# Side-chain substitutions in a minibinder against a DUF779 protein

The target is a DUF779 domain-containing protein from Actinomycetes, possibly a single domain of a longer chain.

Target sequence: MTRSLPADVLDVLDTVLRRDNPVHRALRRQVPHLKICNRCACGCGTAFFELDTTAVERVASAGSRTVVAADAQLYTDEGECVGEVLVFTHDGYLSWLEVCSLSDEVEVTLSAARRWLQSNMDADN

The starting binder, a 90-residue minibinder: MRTIEMDGFRVDYEVDGDIIYLYVYDEDGEQVLYSEIYVEGGVEEEELSDSEVLAMALKNVNKAIRKVKNKELRERLKSVFMQLRRALLQ

Modelled complex:
């Protein structure tokens, strides 16, 4: 039995894949088909995906390699860059969402990233 | 043992059965990471693409940044992380 995507994973993916270009549009079509197959044991929120490749088309430009297809830097409410999130594809399919910390003092988790990315979007509007 | 050398880092790796032995070096040639990566069912060295190996390196560098207490080593890992990220961007 597979589980639906947690809200933090879904919200971050929607934000990071929001650009109006062919690659992001194709990857957004894959999102409804994702399942979490694993998460990092450290509690950072890094999530690994699987999906039914017969249900949705691969992104052809990605080829048969692993790449970062989308990313976003994480800024605290005070404007400090403390990390980033990276969306990886493998063979043209969404494969995992990596939460990266570059701060010695601020705990960077997917939950925090979700909040920071939302706040950053509101400020840009 | 195979080597991927690019601006800012070098990754050496070797496969023995279902374990990938991974070595990451910074731009100064200093080893910043050693990791053993288990692959269920095994893998052949020839089946690993450069991007797959670099992605494994990045994941393990990210984990090390969160764990390492030594500030100098952590800064070296952050620098290598940025170069690995650059190599993996489309």
């Amino acid at each position: 039995m597979t589980r639906s995507l947690p809200a933090d994973v879904l919200d971050v993916l929607d934000t990071v894949l929001r650009r109006d270009n062919p690659v992001h549009r194709a990857l957004r079509r894959q999102v409804p088909h994702l399942k979490i197959c694993n998460r990092c044991a450290c509690g950072c929120g890094t999530a690994f995906f699987e999906l039914d490749t017969t249900a949705v088309e691969r992104v052809a430009s990605a080829g048969s390699r692993t790449v970062v297809a989308a990313d976003a830097q994480l800024y605290t409410d005070e404007g400090e860059c403390v990390g980033e999130v990276l969306v990886f594809t493998h063979d043209g399919y969404l494969s995992w969402l990596e939460v990266c910390s570059l701060s010695d003092e601020v705990e960077v988790t997917l939950s925090a990233a979700r909040r920071w990315l939302q706040s950053n979007m509101d400020a840009d509007n | 043992m195979r080597t991927i050398e690019m601006d800012g880092f070098r990754v050496d790796y070797e496969v023995d059965g279902d374990i990938i032995y991974l070595y990451v070096y910074d731009e100064d040639g200093e080893q910043v990471l050693y990791s053993e990566i288990y692959v269920e069912g095994g893998v052949e060295e020839e089946e690993l693409s450069d991007s797959e190996v670099l992605a494994m390196a990045l994941k393990n560098v990210n984990k090390a940044i969160r764990k390492v207490k030594n500030k100098e080593l952590r800064e070296r890992l952050k620098s290598v992380f940025m170069q690995l990220r650059r190599a993996l961007l489309q």

The site is a set of strands and their adjoining loops. There the target offers nonpolar side chains such as Leu86, Phe88 and Trp96, acidic ones such as Asp71, Glu84, Glu98 and Asp104, and exposed backbone. The binder meets this surface with two helices and a short C-terminal tail.

All structures and effects on binding described here are computed rather than measured. Each design carries one or two substitutions and is compared with the template, the best design up to that point. The starting binder is the first template.

## Design 1: I65L and R66L

What I65L and R66L produce together is weaker predicted binding. In the binder's first helix, Ile65 only grazes target Ser101, whereas Arg66 rests against it and hydrogen-bonds to the backbone of target Val99 and Val108. The variant cannot be placed reliably on the target. A leucine side chain cannot make arginine's hydrogen bonds, which is a plausible cause, although the two substitutions are not tested separately. Neither is kept.

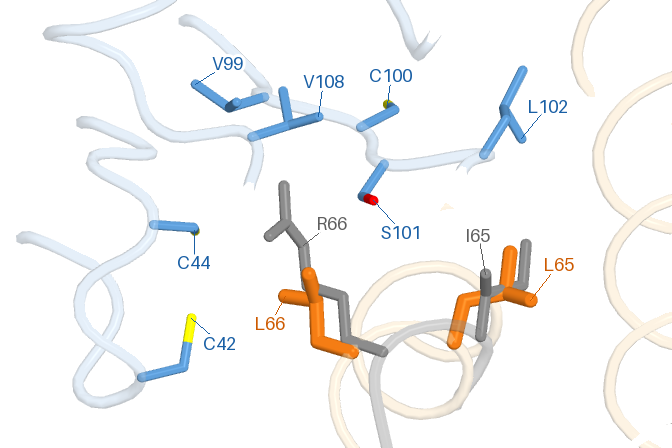
R66L and I65L, with old side chains in gray, new ones in orange, and target residues including Val99, Ser101 and Val108 in blue. Here and below, any dashes link polar atoms that lie close in one sampled model; some don't hold up in repeat predictions, and the text doesn't count them.

## Design 2: R74N and K78I

The R74N/K78I variant is likely to bind far less avidly than the template. Arg74 and Lys78, in the binder's second helix, both form salt bridges with target Asp104. Lys78 also lies against target Leu102 and hydrogen-bonds to its backbone. The new contacts are uncertain, but removing both positive charges presumably leaves the aspartate without a partner. The template stands.

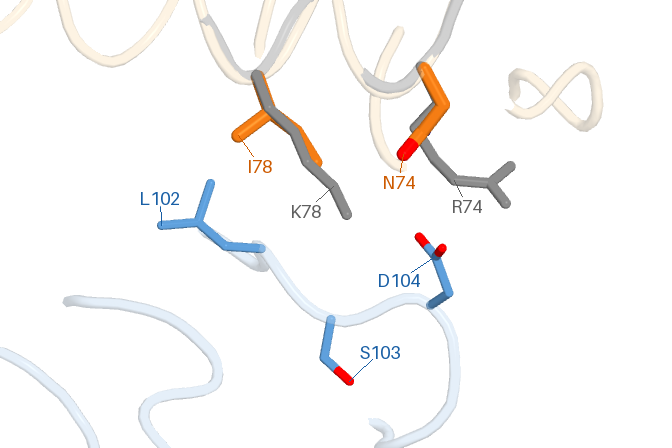
K78I and R74N near target Leu102, Ser103 and Asp104, with the variant superimposed on the template.

## Design 3: L77Y and K78F

In the L77Y/K78F variant, the binder's predicted hold on the target is much weaker. In the second helix, Leu77 makes no lasting target contact, while Lys78 engages target Leu102 and Asp104. No dependable bound structure emerges. Phenylalanine supplies neither charge nor a hydrogen-bond donor, so the loss of lysine may again matter, though the bulky tyrosine could also contribute. Both are discarded.

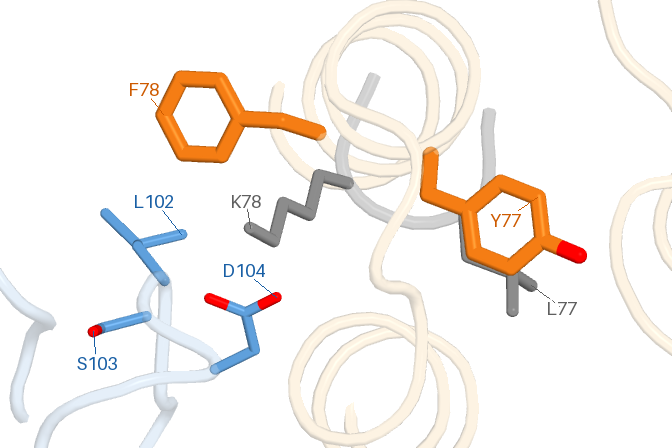
K78F and L77Y beside target Leu102, Ser103 and Asp104.

## Design 4: K59D and R66K

Compared with the template, K59D and R66K produce far looser predicted binding, with no clear docking geometry. Both lie in the first helix. Aspartate lacks the long aliphatic stem that Lys59 lays on target Trp96, and it reverses the charge near an acidic surface. Lysine preserves the charge of Arg66 but not its branched guanidinium group, which can span separate backbone sites. Either substitution could be responsible, and neither is retained.

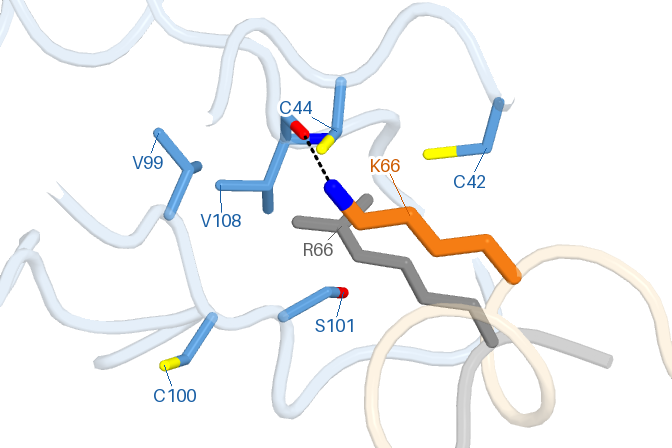
R66K near target Val99, Ser101 and Val108.

## Design 5: R85H

Consider R85H, which is predicted to hurt binding severely. Arg85 extends from the second helix to form salt bridges with target Asp71 and Glu84, also packing against the latter. The variant's placement is unresolved, but histidine is shorter and mostly neutral, and so probably a poor partner for these carboxylates. The template keeps arginine.

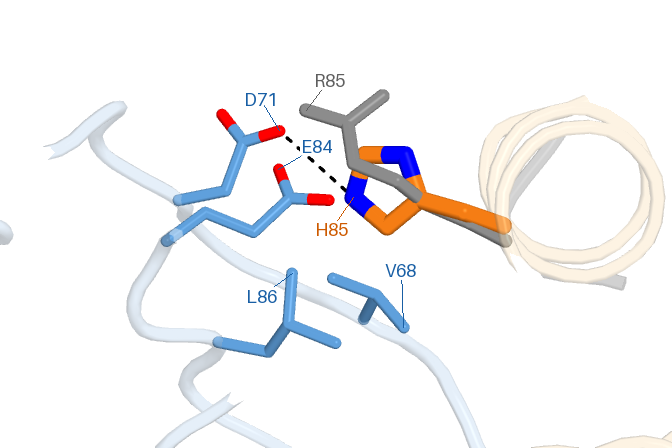
R85H among target Val68, Asp71, Glu84 and Leu86.

## Design 6: N62L

Against the template, N62L likely loses on binding by a wide margin. Asn62, in the first helix, sits on target Cys100 and hydrogen-bonds to target Glu98 and the backbone of Val99. Leucine has a similar size but no polar groups, suggesting that the hydrogen bonds matter, although its own contacts cannot be assigned. Asparagine stays.

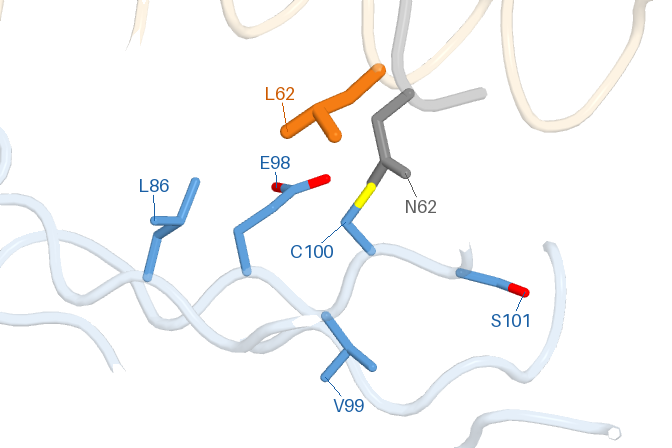
N62L facing target Glu98, Val99 and Cys100.

## Design 7: S51T and Q90L

What S51T and Q90L produce is much weaker predicted binding. Ser51, in the first helix, touches target Thr66 and hydrogen-bonds to its backbone, while the binder's terminal Gln90 rests on target Val67. Threonine's extra methyl group might crowd the first contact, or branched leucine might fit the second poorly. Without a trustworthy complex or single substitutions, the cause remains open. The pair is dropped.

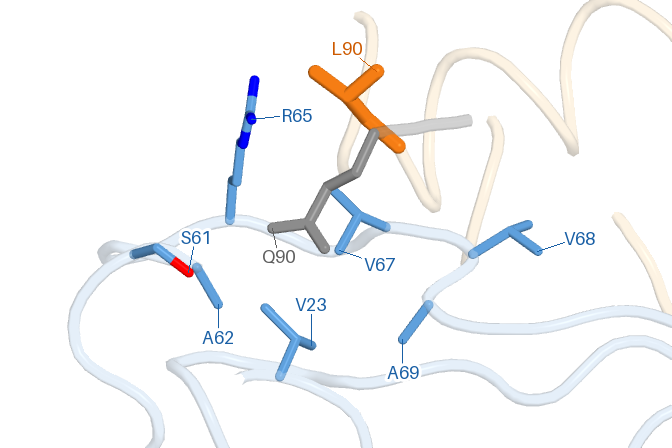
Q90L near target Val23, Val67 and Ala69, with the variant overlaid on the template.

## Design 8: L88F

The L88F variant is likely to bind much less avidly than the template. Leu88, at the end of the second helix, makes a backbone-to-backbone hydrogen bond with target Val68. Phenylalanine has the same backbone, so this contact alone does not explain the result. The larger ring may disturb local packing, but the modelled complex is too uncertain to tell. Leucine remains.

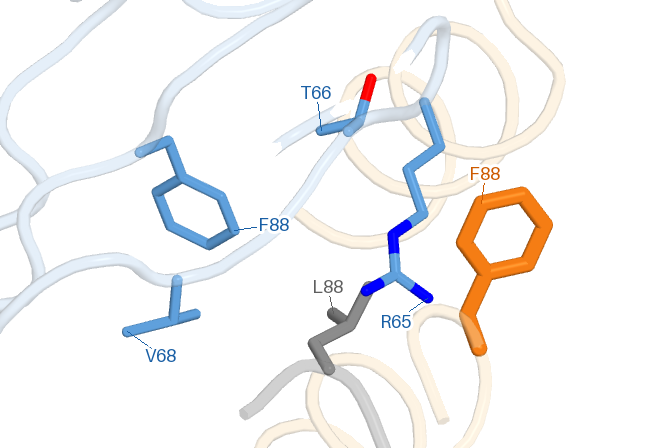
L88F near target Thr66, Val68 and Phe88, with the variant superimposed on the template.

## Design 9: F81L

In the F81L variant, the binder's computed hold on the target is far weaker. From the second helix, Phe81 covers target Glu84, Leu86, Cys100 and Leu102. The variant has no well-defined binding mode. Although leucine is also hydrophobic, it probably cannot fill the space occupied by a broad, flat ring. The template is unchanged.

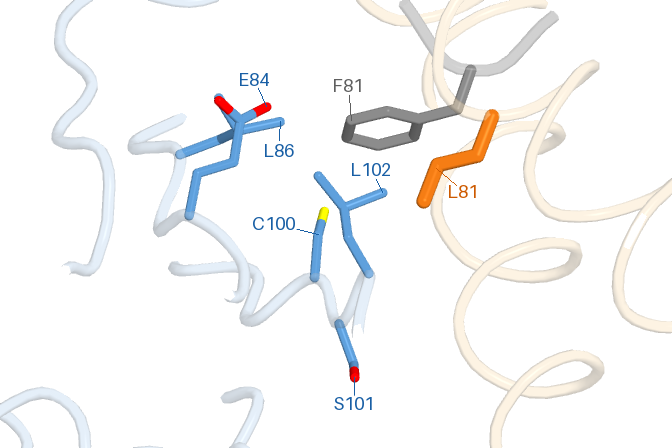
F81L against target Glu84, Leu86, Cys100 and Leu102.

## Design 10: R85Y

R85Y, compared with the template, produces much looser predicted binding, and the binder's position becomes uncertain. Tyrosine reaches farther than histidine and can donate a hydrogen bond, but it cannot reproduce arginine's salt bridges with target Asp71 and Glu84. Both results point to a need for positive charge at this second-helix position. Tyrosine is set aside.

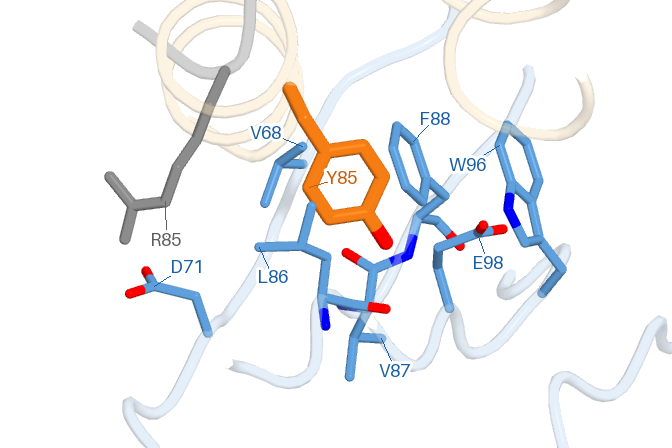
R85Y near target Asp71, Leu86 and Phe88, with the variant overlaid on the template.

## Design 11: R85K

Consider R85K, which is predicted to help binding greatly. Lysine preserves the salt bridges with target Asp71 and Glu84 and the packing on Glu84, and it adds contact with Leu86. The binder's first helix gains as well: Ser51 hydrogen-bonds to the backbone of target Arg65, Glu52 forms a salt bridge with that arginine, and Lys59 meets target Phe48. The slimmer cation may let the whole binder settle more closely. This design becomes the template.

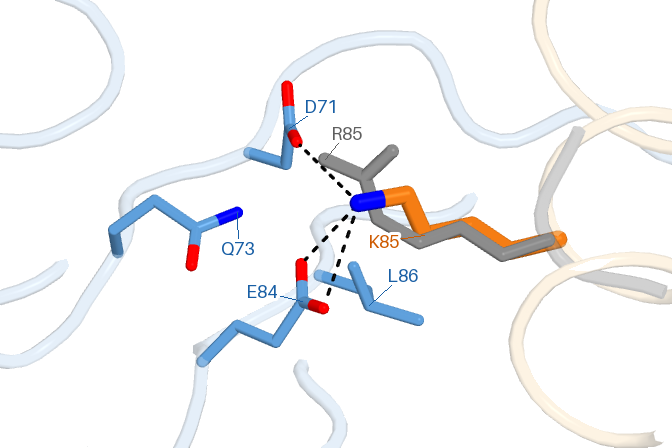
R85K among target Asp71, Gln73, Glu84 and Leu86.

## Design 12: N62H

Against the new template, N62H likely loses heavily on binding. Histidine still touches target Cys100, but exchanges asparagine's hydrogen bonds to Glu98 and Val99 for one to the backbone of target Ser101. Binder Ser51 loses its hydrogen bond to target Arg65, while binder Ala55 and Lys59 part from target Trp96 and Phe48, respectively. The larger ring seems to displace the first helix, and it is not adopted.

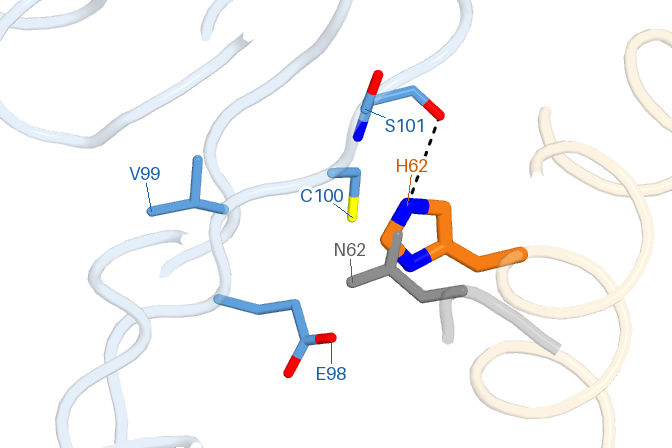
N62H facing target Glu98, Val99, Cys100 and Ser101.

## Design 13: N62F and K85R

What N62F and K85R produce is far weaker predicted binding, with no reliable arrangement of the two chains. Phenylalanine cannot make the hydrogen bonds that link Asn62 to target Glu98 and Val99. K85R restores the less favored cation opposite target Asp71 and Glu84. That reversal is costly by itself, so phenylalanine's share is unknown. Neither is carried forward.

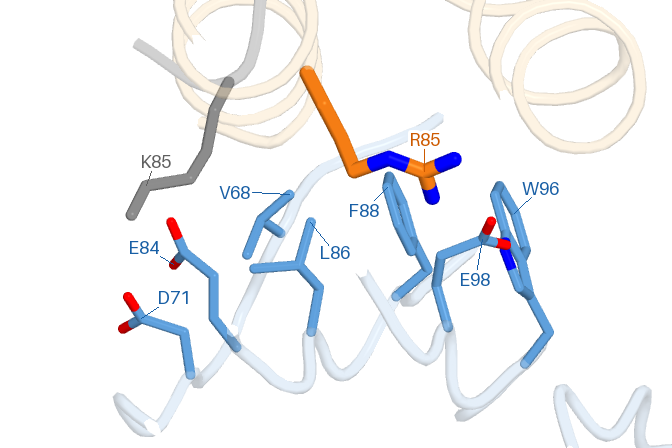
K85R near target Asp71, Glu84 and Leu86, with the variant superimposed on the template.

## Design 14: N62K

The N62K variant is likely to bind far less avidly than the template. Lysine could in principle pair with target Glu98, but no convincing complex appears. With leucine and histidine also faring poorly, binder position 62 seems to need the short reach and particular hydrogen-bonding geometry of asparagine, which is retained.

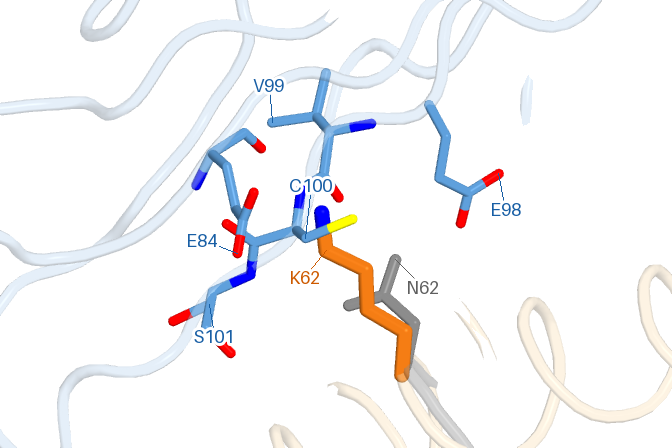
N62K near target Glu98, Val99 and Cys100, with the variant overlaid on the template.

## Design 15: E75N

In the E75N variant, the binder's predicted hold on the target is much weaker, and its orientation is unclear. Glu75, in the second helix, lies close to target Asp104, so removing its charge might be expected to relieve repulsion. The contacts therefore do not explain the outcome. One possibility is that glutamate supports the helix better than asparagine does. Glu75 stays.

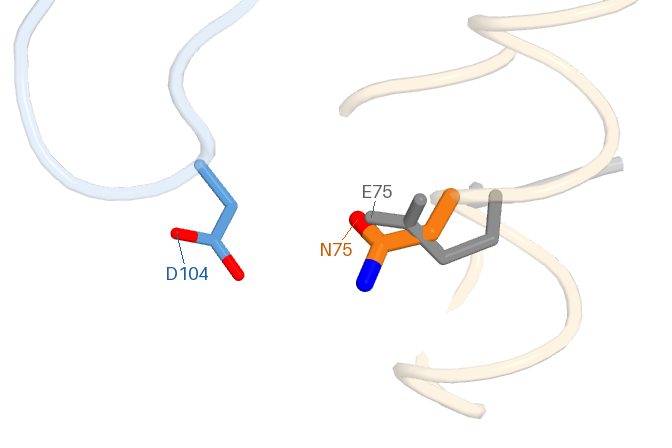
E75N beside target Asp104.

## Design 16: K63H and Q90M

Compared with the template, K63H and Q90M produce tighter predicted binding. In the tail, Gln90 touches target Val67 and shares a backbone hydrogen bond with Val68. Met90 keeps these contacts and also reaches target Val23, Ser61, Ala62 and Ala69, a largely nonpolar patch suited to its flexible side chain.

In the first helix, Lys63 only brushes target Cys40, and His63 has no persistent partner. Target Arg65 now packs against binder Ser51 but loses its polar links to Ser51 and Glu52. Methionine's packing offers a plausible explanation, though neither substitution is tested alone. Both enter the template.

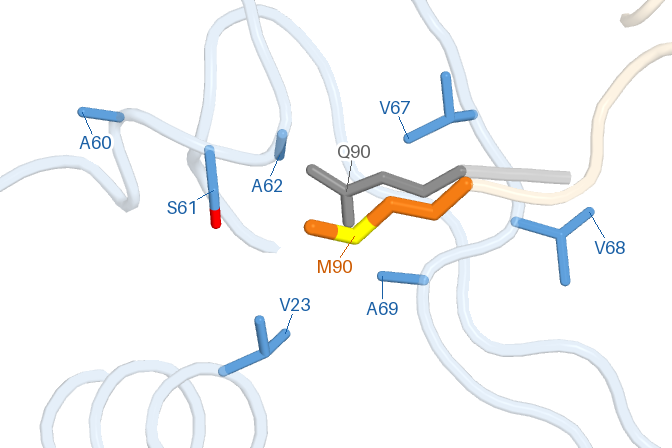
Q90M among target Val23, Ser61, Ala62, Val67 and Ala69.

## Design 17: L89H

Consider L89H, which is predicted to hurt binding. Like leucine, histidine at this tail position lies against target Val68, and it adds a hydrogen bond to target Asp71. Elsewhere, binder Arg74 gains packing on target Asp104, while binder Lys59 loses contact with target Phe48. The new hydrogen bond may not repay the cost of placing a polar ring against valine. Leucine is kept.

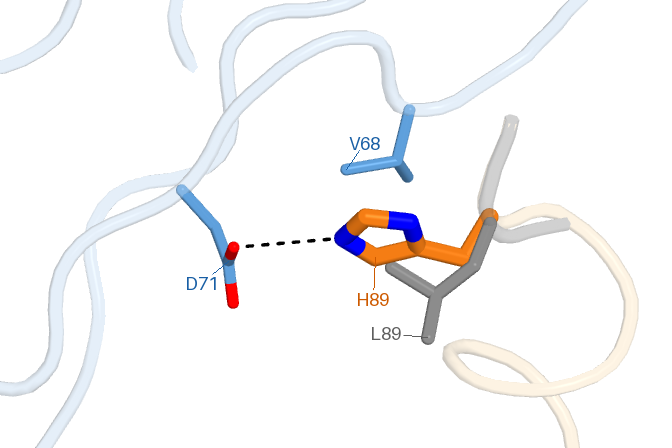
L89H beside target Val68 and Asp71.

## Design 18: K59F

Against the template, K59F likely wins on binding. Lys59 in the first helix rests on target Phe48, and phenylalanine contacts both Phe48 and Glu98. Binder His63 now meets target Cys42, although binder Leu58 and Phe81 lose contact with target Leu86. An aromatic ring probably complements Phe48 better than a flexible, charged chain does. The substitution is kept.

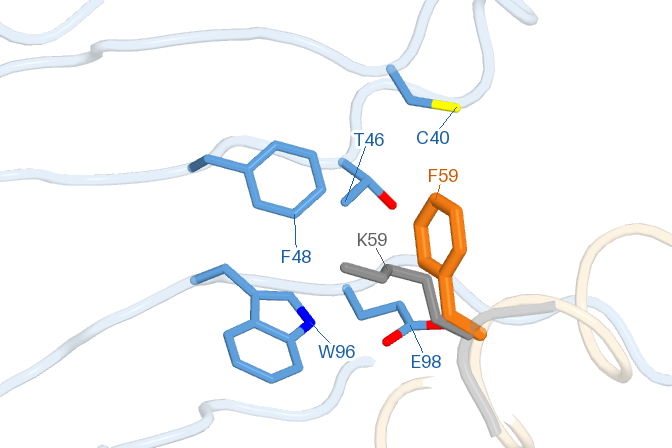
K59F near target Phe48, Trp96 and Glu98.

## The final design and the target's preferences

Design 18 is the best of the series. It carries K59F, K63H, R85K and Q90M, has a confidently modelled interface, and is predicted to bind far better than the starting binder.

Final sequence: MRTIEMDGFRVDYEVDGDIIYLYVYDEDGEQVLYSEIYVEGGVEEEELSDSEVLAMALFNVNHAIRKVKNKELRERLKSVFMQLKRALLM

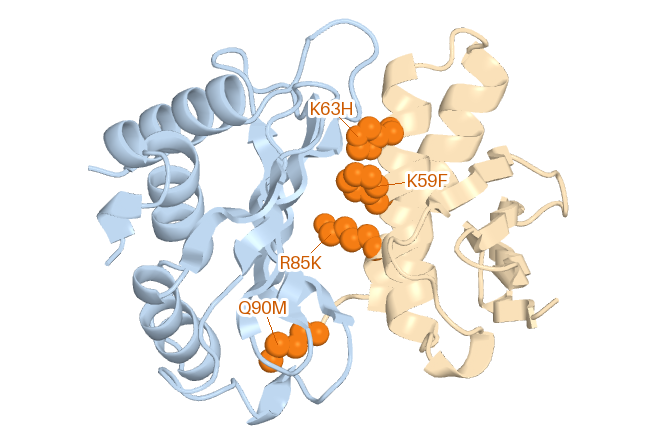
The final complex, with the target in pale blue, the binder in pale orange, and side chains that differ from the start as orange spheres.

In the binder's first helix, the predictions favor phenylalanine at position 59 against target Phe48, and asparagine at 62 for hydrogen bonds to target Glu98 and Val99. In the second helix, they favor the broad ring of Phe81 over target Cys100 and Leu102, and a cation at 85 for target Asp71 and Glu84, with lysine well ahead of arginine.

Other preferences rest on paired substitutions and are less certain. They include binder Ser51 and Arg66 for hydrogen bonds to the target backbone, Arg74 and Lys78 opposite target Asp104, and a flexible, nonpolar Met90 in the patch around target Val67.

The predictions argue against removing positive charges that face the target's acids, replacing Asn62, shrinking Phe81, enlarging Leu88 or putting a polar ring at 89. They also favor Glu75 over asparagine despite its like-charged neighbor. Overall, this target appears to prefer nonpolar packing added around a closely fitted network of hydrogen bonds and salt bridges.